# A minibinder interface with PTS lactose/cellobiose transporter subunit IIA

The starting design was a 63-residue minibinder that laid two helices against a helical face of the PTS lactose/cellobiose transporter subunit IIA from Clostridia. All structures and binding changes described here were computational predictions, not experimental observations.

Target sequence: MEDMELICLQIISNAGEARSESMAALAAARNSRFDEAGEHLAAAGEKMKEAHHVHTRLITMDASGELDKIGLIMIHSEDIMMGAEITLALAREMVEMYKSRA

Starting binder sequence: GNEELEKAKKIAIDKLNVDLFNAKSWLKYFLSQPDGAVPEILIEDEKQRIADVEEFIQLIKDL

Modelled complex:
Amino acid sequence: MEDMELICLQIISNAGEARSESMAALAAARNSRFDEAGEHLAAAGEKMKEAHHVHTRLITMDASGELDKIGLIMIHSEDIMMGAEITLALAREMVEMYKSRA
Amino acid sequence: GNEELEKAKKIAIDKLNVDLFNAKSWLKYFLSQPDGAVPEILIEDEKQRIADVEEFIQLIKDL
């Protein structure tokens, strides 16, 4: 239980940081700071990779029989991770749109 | 005018509205729990998620 909850919190934290970096990229791009926007998108991508890496631990725990049950925090962590993924994908496209309009 | 742009904006907004609905549902659930039952960081993160998604929706509307 505690190990699974900590893993889920790590997923949530990393995905939340990715969302925050995506929003920072949008803010920078709106101010024509496109180099900064690119750095924020790269940071968001790295945080998403970390979230997916931590998520793989849940899969490994299930495959080895160490995951006793699926709880609401696990379901919530999946929702957060997917939401951040969509936000980042859209932010990448929006930054390119701001660049084309500058 | 630009029907393809407006269609793309609607699709993006529809997707973000689903995310917003889910975030609000999770926050409502967390706040319905007894004091201390839900780690405060989950509540804070959900509030920030809601704010971020609402801002993103507005940015798309302003295109």
């Amino acid at each position: 239980m505690e190990d699974m909850e900590l893993i889920c919190l790590q997923i949530i934290s990393n995905a939340g940081e990715a969302r925050s970096e995506s929003m920072a990229a949008l803010a920078a791009a709106r101010n024509s700071r496109f180099d900064e926007a690119g750095e924020h998108l790269a940071a968001a991508g790295e945080k998403m990779k970390e979230a997916h890496h931590v998520h793989t631990r849940l899969i490994t725990m299930d495959a080895s029989g160490e995951l006793d049950k699926i709880g609401l925090i696990m379901i919530h962590s999946e929702d957060i991770m997917m939401g951040a993924e969509i936000t980042l994908a859209l932010a990448r496209e929006m930054v390119e749109m701001y660049k084309s309009r500058a | 005018g630009n029907e393809e742009l407006e269609k793309a904006k609607k699709i993006a907004i529809d997707k973000l509205n689903v995310d917003l609905f889910n975030a609000k549902s999770w926050l409502k659930y967390f706040l319905s729990q007894p004091d201390g039952a839900v780690p405060e960081i989950l509540i804070e993160d959900e509030k920030q998620r809601i704010a971020d998604v609402e801002e993103f929706i507005q940015l798309i509307k302003d295109l």

On binder helix 1, W26 rested against target L72, I75 and H76, and both W26 and N22 hydrogen-bonded to target D79. On helix 2, R49, D52 and E55 formed salt bridges with target D79, R19 and R30, respectively. Binder L5, A12, L16, F56, I60 and L63 covered a hydrophobic patch around target L90, M94 and M97.

Each step was compared with the baseline, the best design up to that point. Residues below belong to the binder unless marked as the target's.

## The polar centre around target R19 and D79

Step 1 combined D52E in helix 2 with L63M at the C-terminus, and predicted affinity fell. E52 kept the salt bridge to target R19 and added a hydrogen bond to target S20. However, M63 lost leucine's contact with target R101, and the hydrogen bond from N22 to target D79 disappeared. Neither substitution could be blamed individually, and the pair was dropped.

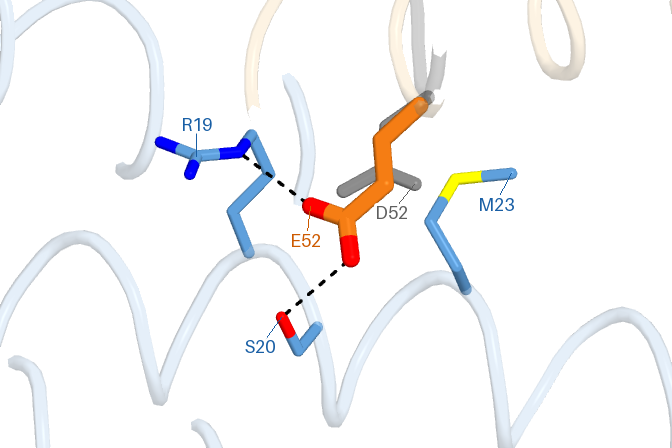
D52E beside target R19, S20 and M23, with the old side chain in gray, the new one in orange and target residues in blue. Here and below, any dashes link polar atoms that lie close in one sampled model; a bond that most other predictions lack is treated as absent in the text.

Step 2 introduced D19Q in helix 1 with E46Q and Q48K in helix 2; predicted affinity rose, and this became the baseline. Q19 removed a negative charge near target D79 and packed against target G83. Q46 retained the hydrogen bond to target H76, K48 only grazed the target, and D45 gained a salt bridge to target R19. Relief of charge repulsion was a plausible cause, though it was not isolated.

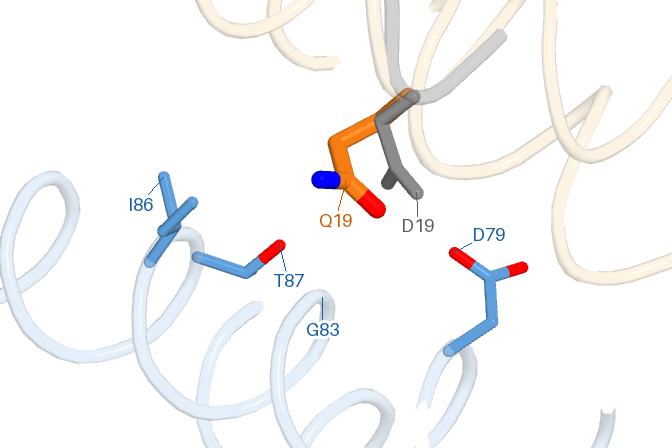
D19Q with target D79, G83, I86 and T87.

Step 3, K48Y with R49E in helix 2, was expected to give a weaker binder and was discarded. Position 48 remained peripheral, whereas E49 lost arginine's salt bridge to target D79 and its packing against target I80. Helix 1 also lost contacts with target G83 and L90. Placing a carboxylate near an aspartate probably turned attraction into repulsion.

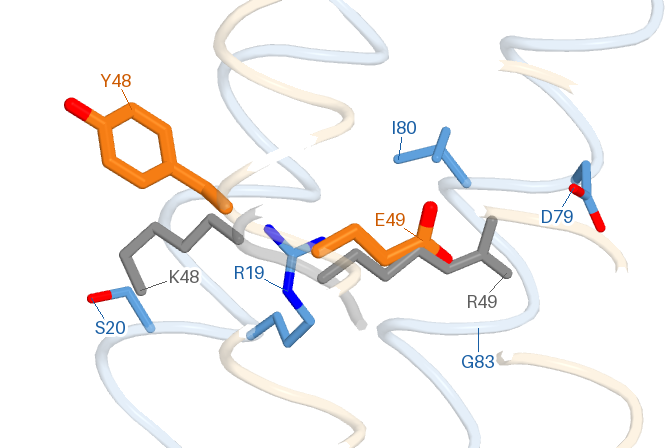
R49E and K48Y with target R19, S20, D79, I80 and G83.

In step 4, W26H in helix 1 and D45R in helix 2 lowered predicted affinity sharply, leaving the baseline in place. The variant could not be positioned reliably, so its contacts were unknown. Either the removal of the tryptophan bonded to target D79 or the charge reversal opposite target R19 could have contributed.

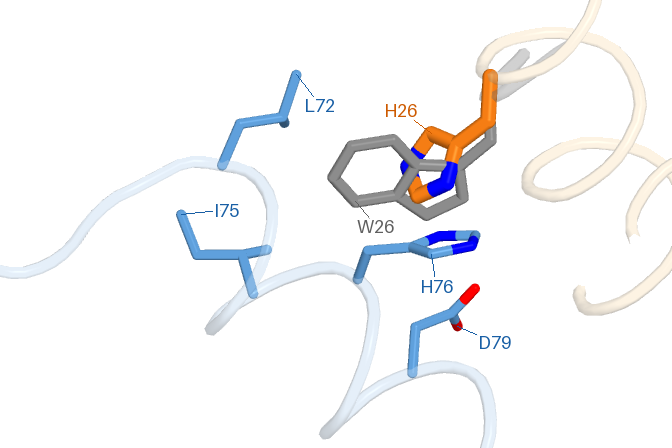
W26H with target L72, I75, H76 and D79.

## The hydrophobic patch around target M94

Step 5 paired F56H in helix 2 with the terminal substitution L63F. Predicted affinity was about the same, and neither was kept. The smaller, more polar H56 lost contact with target A91 and M94. F63 also left target M94, but reached target Y98 and R101, forming a backbone hydrogen bond with the latter. Losses and gains may have cancelled.

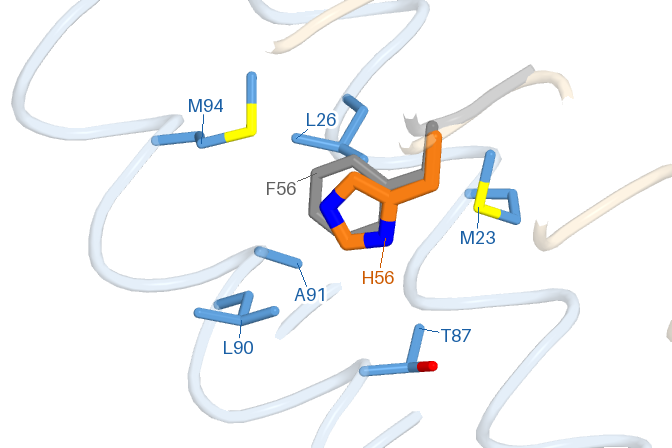
F56H with target M23, L26, T87, L90, A91 and M94.

Step 6 made Q19N in helix 1 and F56L in helix 2, with essentially no change in predicted affinity, so the baseline stood. The shorter N19 scarcely reached target G83. L56 held on to target M23, T87 and M94 but gave up target L26, L90 and A91.

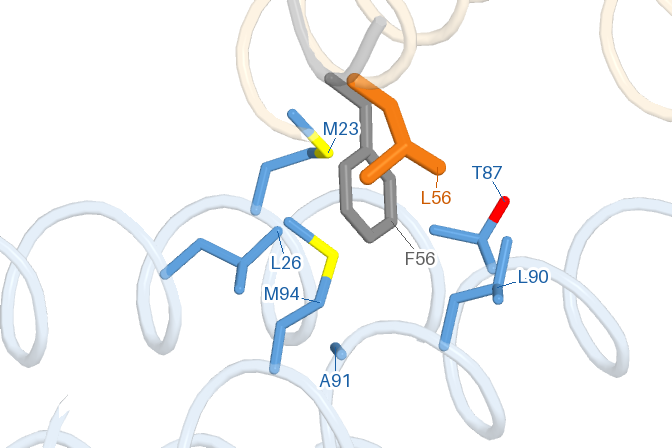
F56L, made alongside Q19N, with target M23, L26, T87, L90, A91 and M94.

Step 7 made F56L alone, which was expected to give a stronger binder and was carried forward. Leucine again touched fewer target residues than phenylalanine, and N22 lost its hydrogen bond to target D79, but L5 gained target M97 and L63 gained target Y98. The smaller side chain may have let the binder's ends settle more closely. Comparison with step 6 suggested that Q19N had offset this benefit.

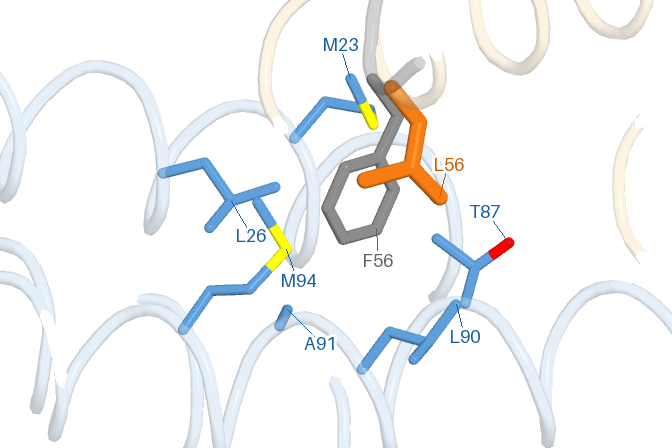
F56L alone, with target M23, L26, T87, L90, A91 and M94.

## The surfaces near target R19 and H76

With D45H in helix 2, step 8 lowered predicted affinity and was not retained. Histidine lay against target I12 but lost the salt bridge to target R19. The added packing apparently did not compensate for the missing charge pair.

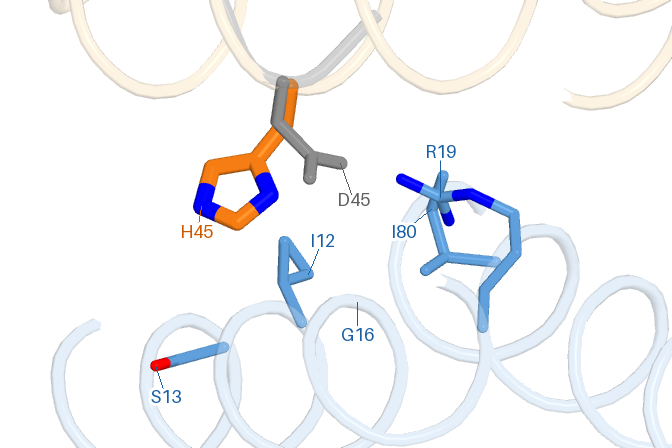
D45H with target I12, S13, G16, R19 and I80.

Step 9 combined W26H in helix 1 with E55Y in helix 2; the variant was expected to be a much weaker binder and was set aside. H26 only brushed target H76 and D79, without tryptophan's packing or hydrogen bond, and Q46 lost its hydrogen bond to target H76. Y55 kept contact with target M23 and added a hydrogen bond to target R30. The contacts pointed to position 26, although the effects were not separated.

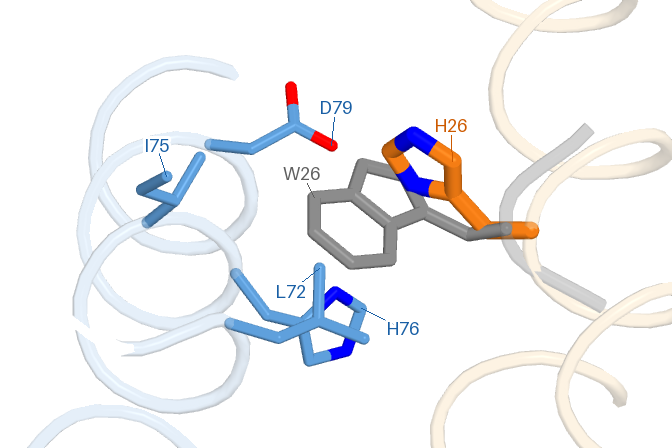
W26H beside target L72, I75, H76 and D79.

Step 10, D45E, left predicted affinity roughly level, and aspartate stayed. Glutamate preserved the salt bridge to target R19, while the positive K48 came close to that same arginine. Taken with D45H, this suggested that negative charge mattered more than side-chain length here.

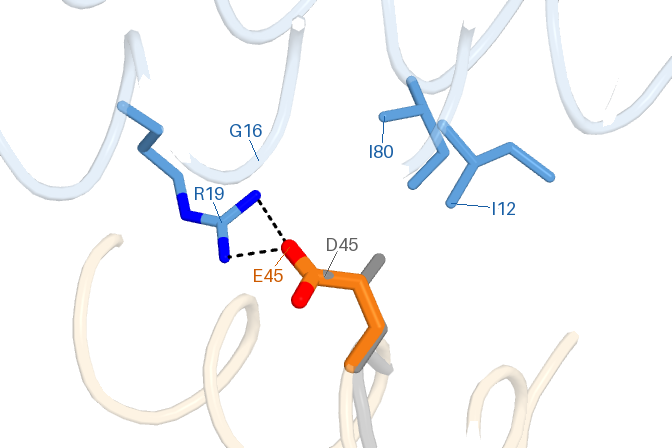
D45E with target I12, G16, R19 and I80.

## Packing against target L90 and H76

Step 11 introduced L16F in helix 1, and predicted affinity fell steeply. Phenylalanine kept leucine's contact with target L90 and added target I86. L56 and I60 also gained target L90, but L5 lost target M97 and L56 lost target T87. The bulkier ring may have disturbed the fit of its neighbours despite the new contacts. Leucine was retained.

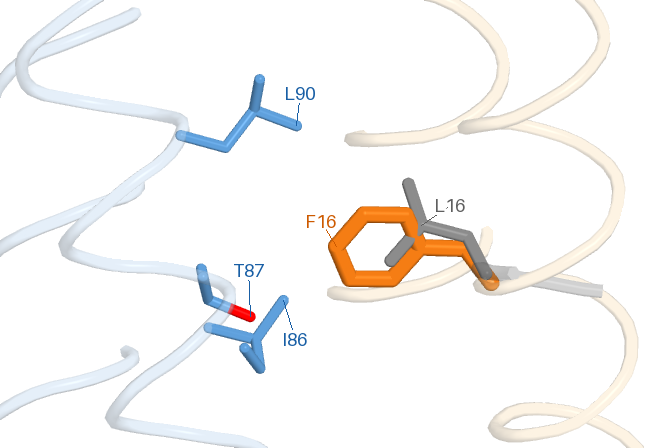
L16F with target I86, T87 and L90.

In step 12, L56Y in helix 2 gave what was expected to be a far weaker binder, and it was discarded. Leucine had packed against target M23, T87 and M94; with tyrosine, no dependable binding arrangement emerged. Because phenylalanine and histidine had both been accommodated, a ring alone was an unlikely explanation. Tyrosine's hydroxyl may have lacked room or a bonding partner.

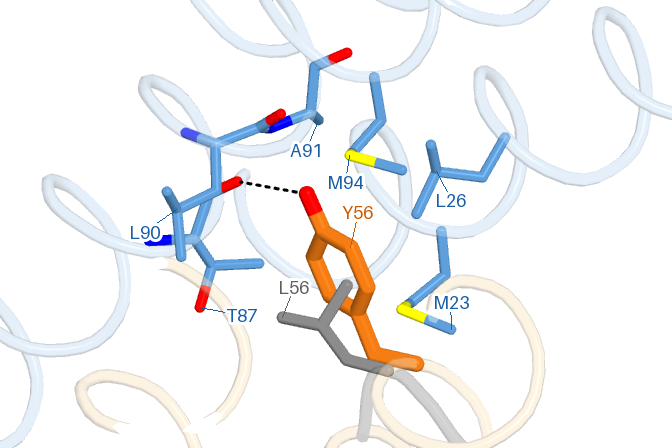
L56Y with target M23, L26, T87, L90, A91 and M94.

Step 13 made W26V in helix 1, and predicted affinity declined, so tryptophan stayed. Valine made only marginal contact with target H76, losing the packing on target I75 and the hydrogen bond to target D79. L42 also lost target I12. Tryptophan probably suited this site by combining a broad surface with a well-placed NH donor, which neither valine nor histidine reproduced.

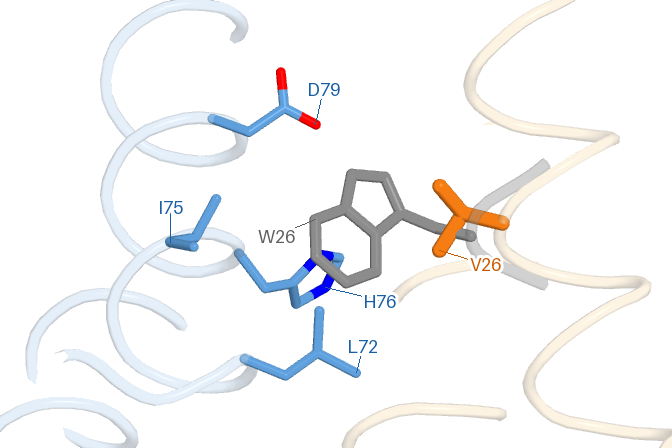
W26V with target L72, I75, H76 and D79.

## Binder helix 2 along target L9 to M23

Step 14 brought together P39N and D52E in helix 2. Predicted affinity rose, and both entered the baseline. P39 had skimmed target E5, whereas N39 made no consistent contact; E52 kept aspartate's contacts with target R19 and M23. V38 gained target L9, while L42 and L56 lost some packing. These contacts did not explain the gain. D52E had also appeared in the unfavorable step 1, but in a different background, so credit remained unassigned.

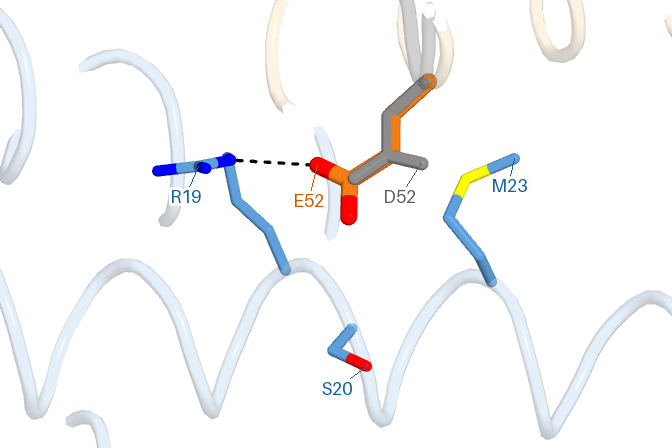
D52E with target R19, S20 and M23.

Step 15 placed I41L, D45V and E52K in helix 2, producing a large fall in predicted affinity, and none was kept. I41 had touched target L9, and both acids had paired with target R19, but the variant's placement was too uncertain to assign contacts. Removing both carboxylates and setting a lysine opposite the arginine was a likely cause.

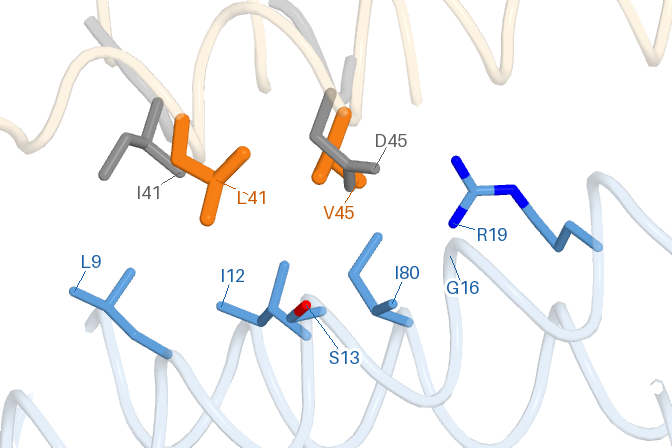
D45V and I41L, with the variant overlaid on the baseline pose, beside target L9, I12, S13, G16, R19 and I80.

Step 16 combined L5I in helix 1 with D45Q and R49L in helix 2; it was expected to yield a weaker binder and was not adopted. I5 lost steady contact with target M97, and the salt bridges from positions 45 and 49 to target R19 and D79 disappeared. W26 also lost its contacts with target I75 and D79. New hydrogen bonds from K48 and E52 to target S20 apparently did not offset these losses.

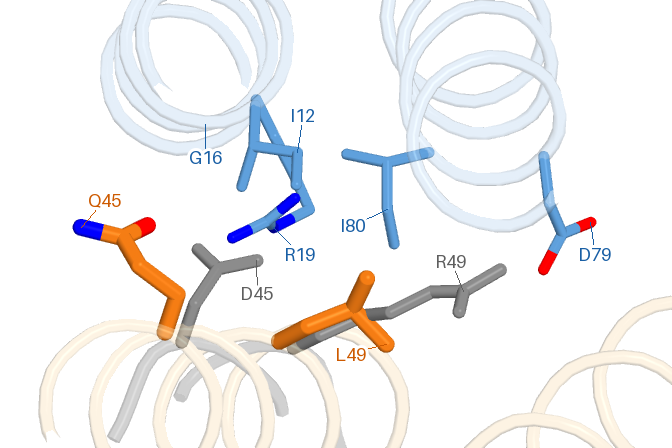
D45Q and R49L with target I12, G16, R19, D79 and I80.

## The whole interface

The best design came from step 14 and carried D19Q, P39N, E46Q, Q48K, D52E and F56L. It was expected to be a much stronger binder than the starting design, and its interface was modelled with confidence.

Final binder sequence: GNEELEKAKKIAIDKLNVQLFNAKSWLKYFLSQPDGAVNEILIEDQKKRIAEVEELIQLIKDL

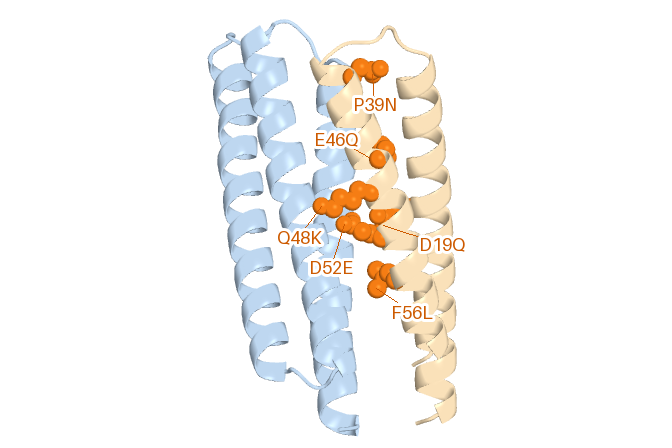
The final complex, with the target in pale blue, the binder in pale orange and side chains that differ from the start as orange spheres.

At the polar centre, the predictions favored complementary charge: acids at binder positions 45 and 52 facing target R19, and arginine at 49 facing target D79. Only position 45 was varied alone, and it accepted either aspartate or glutamate. They also favored tryptophan at 26, covering target L72, I75 and H76 while bonding to target D79. At position 19, neutral glutamine appeared preferable to asparagine and possibly to aspartate.

On the hydrophobic patch, the predictions favored leucine at 16 and 56, supported by the nonpolar L5, L59, I60 and L63. They disfavored phenylalanine at 16, tyrosine at 56, smaller side chains at 26, and variants that removed or reversed the charges paired with target R19 and D79. Added contacts did not reliably raise predicted affinity; matching the size and charge of each site appeared to matter more.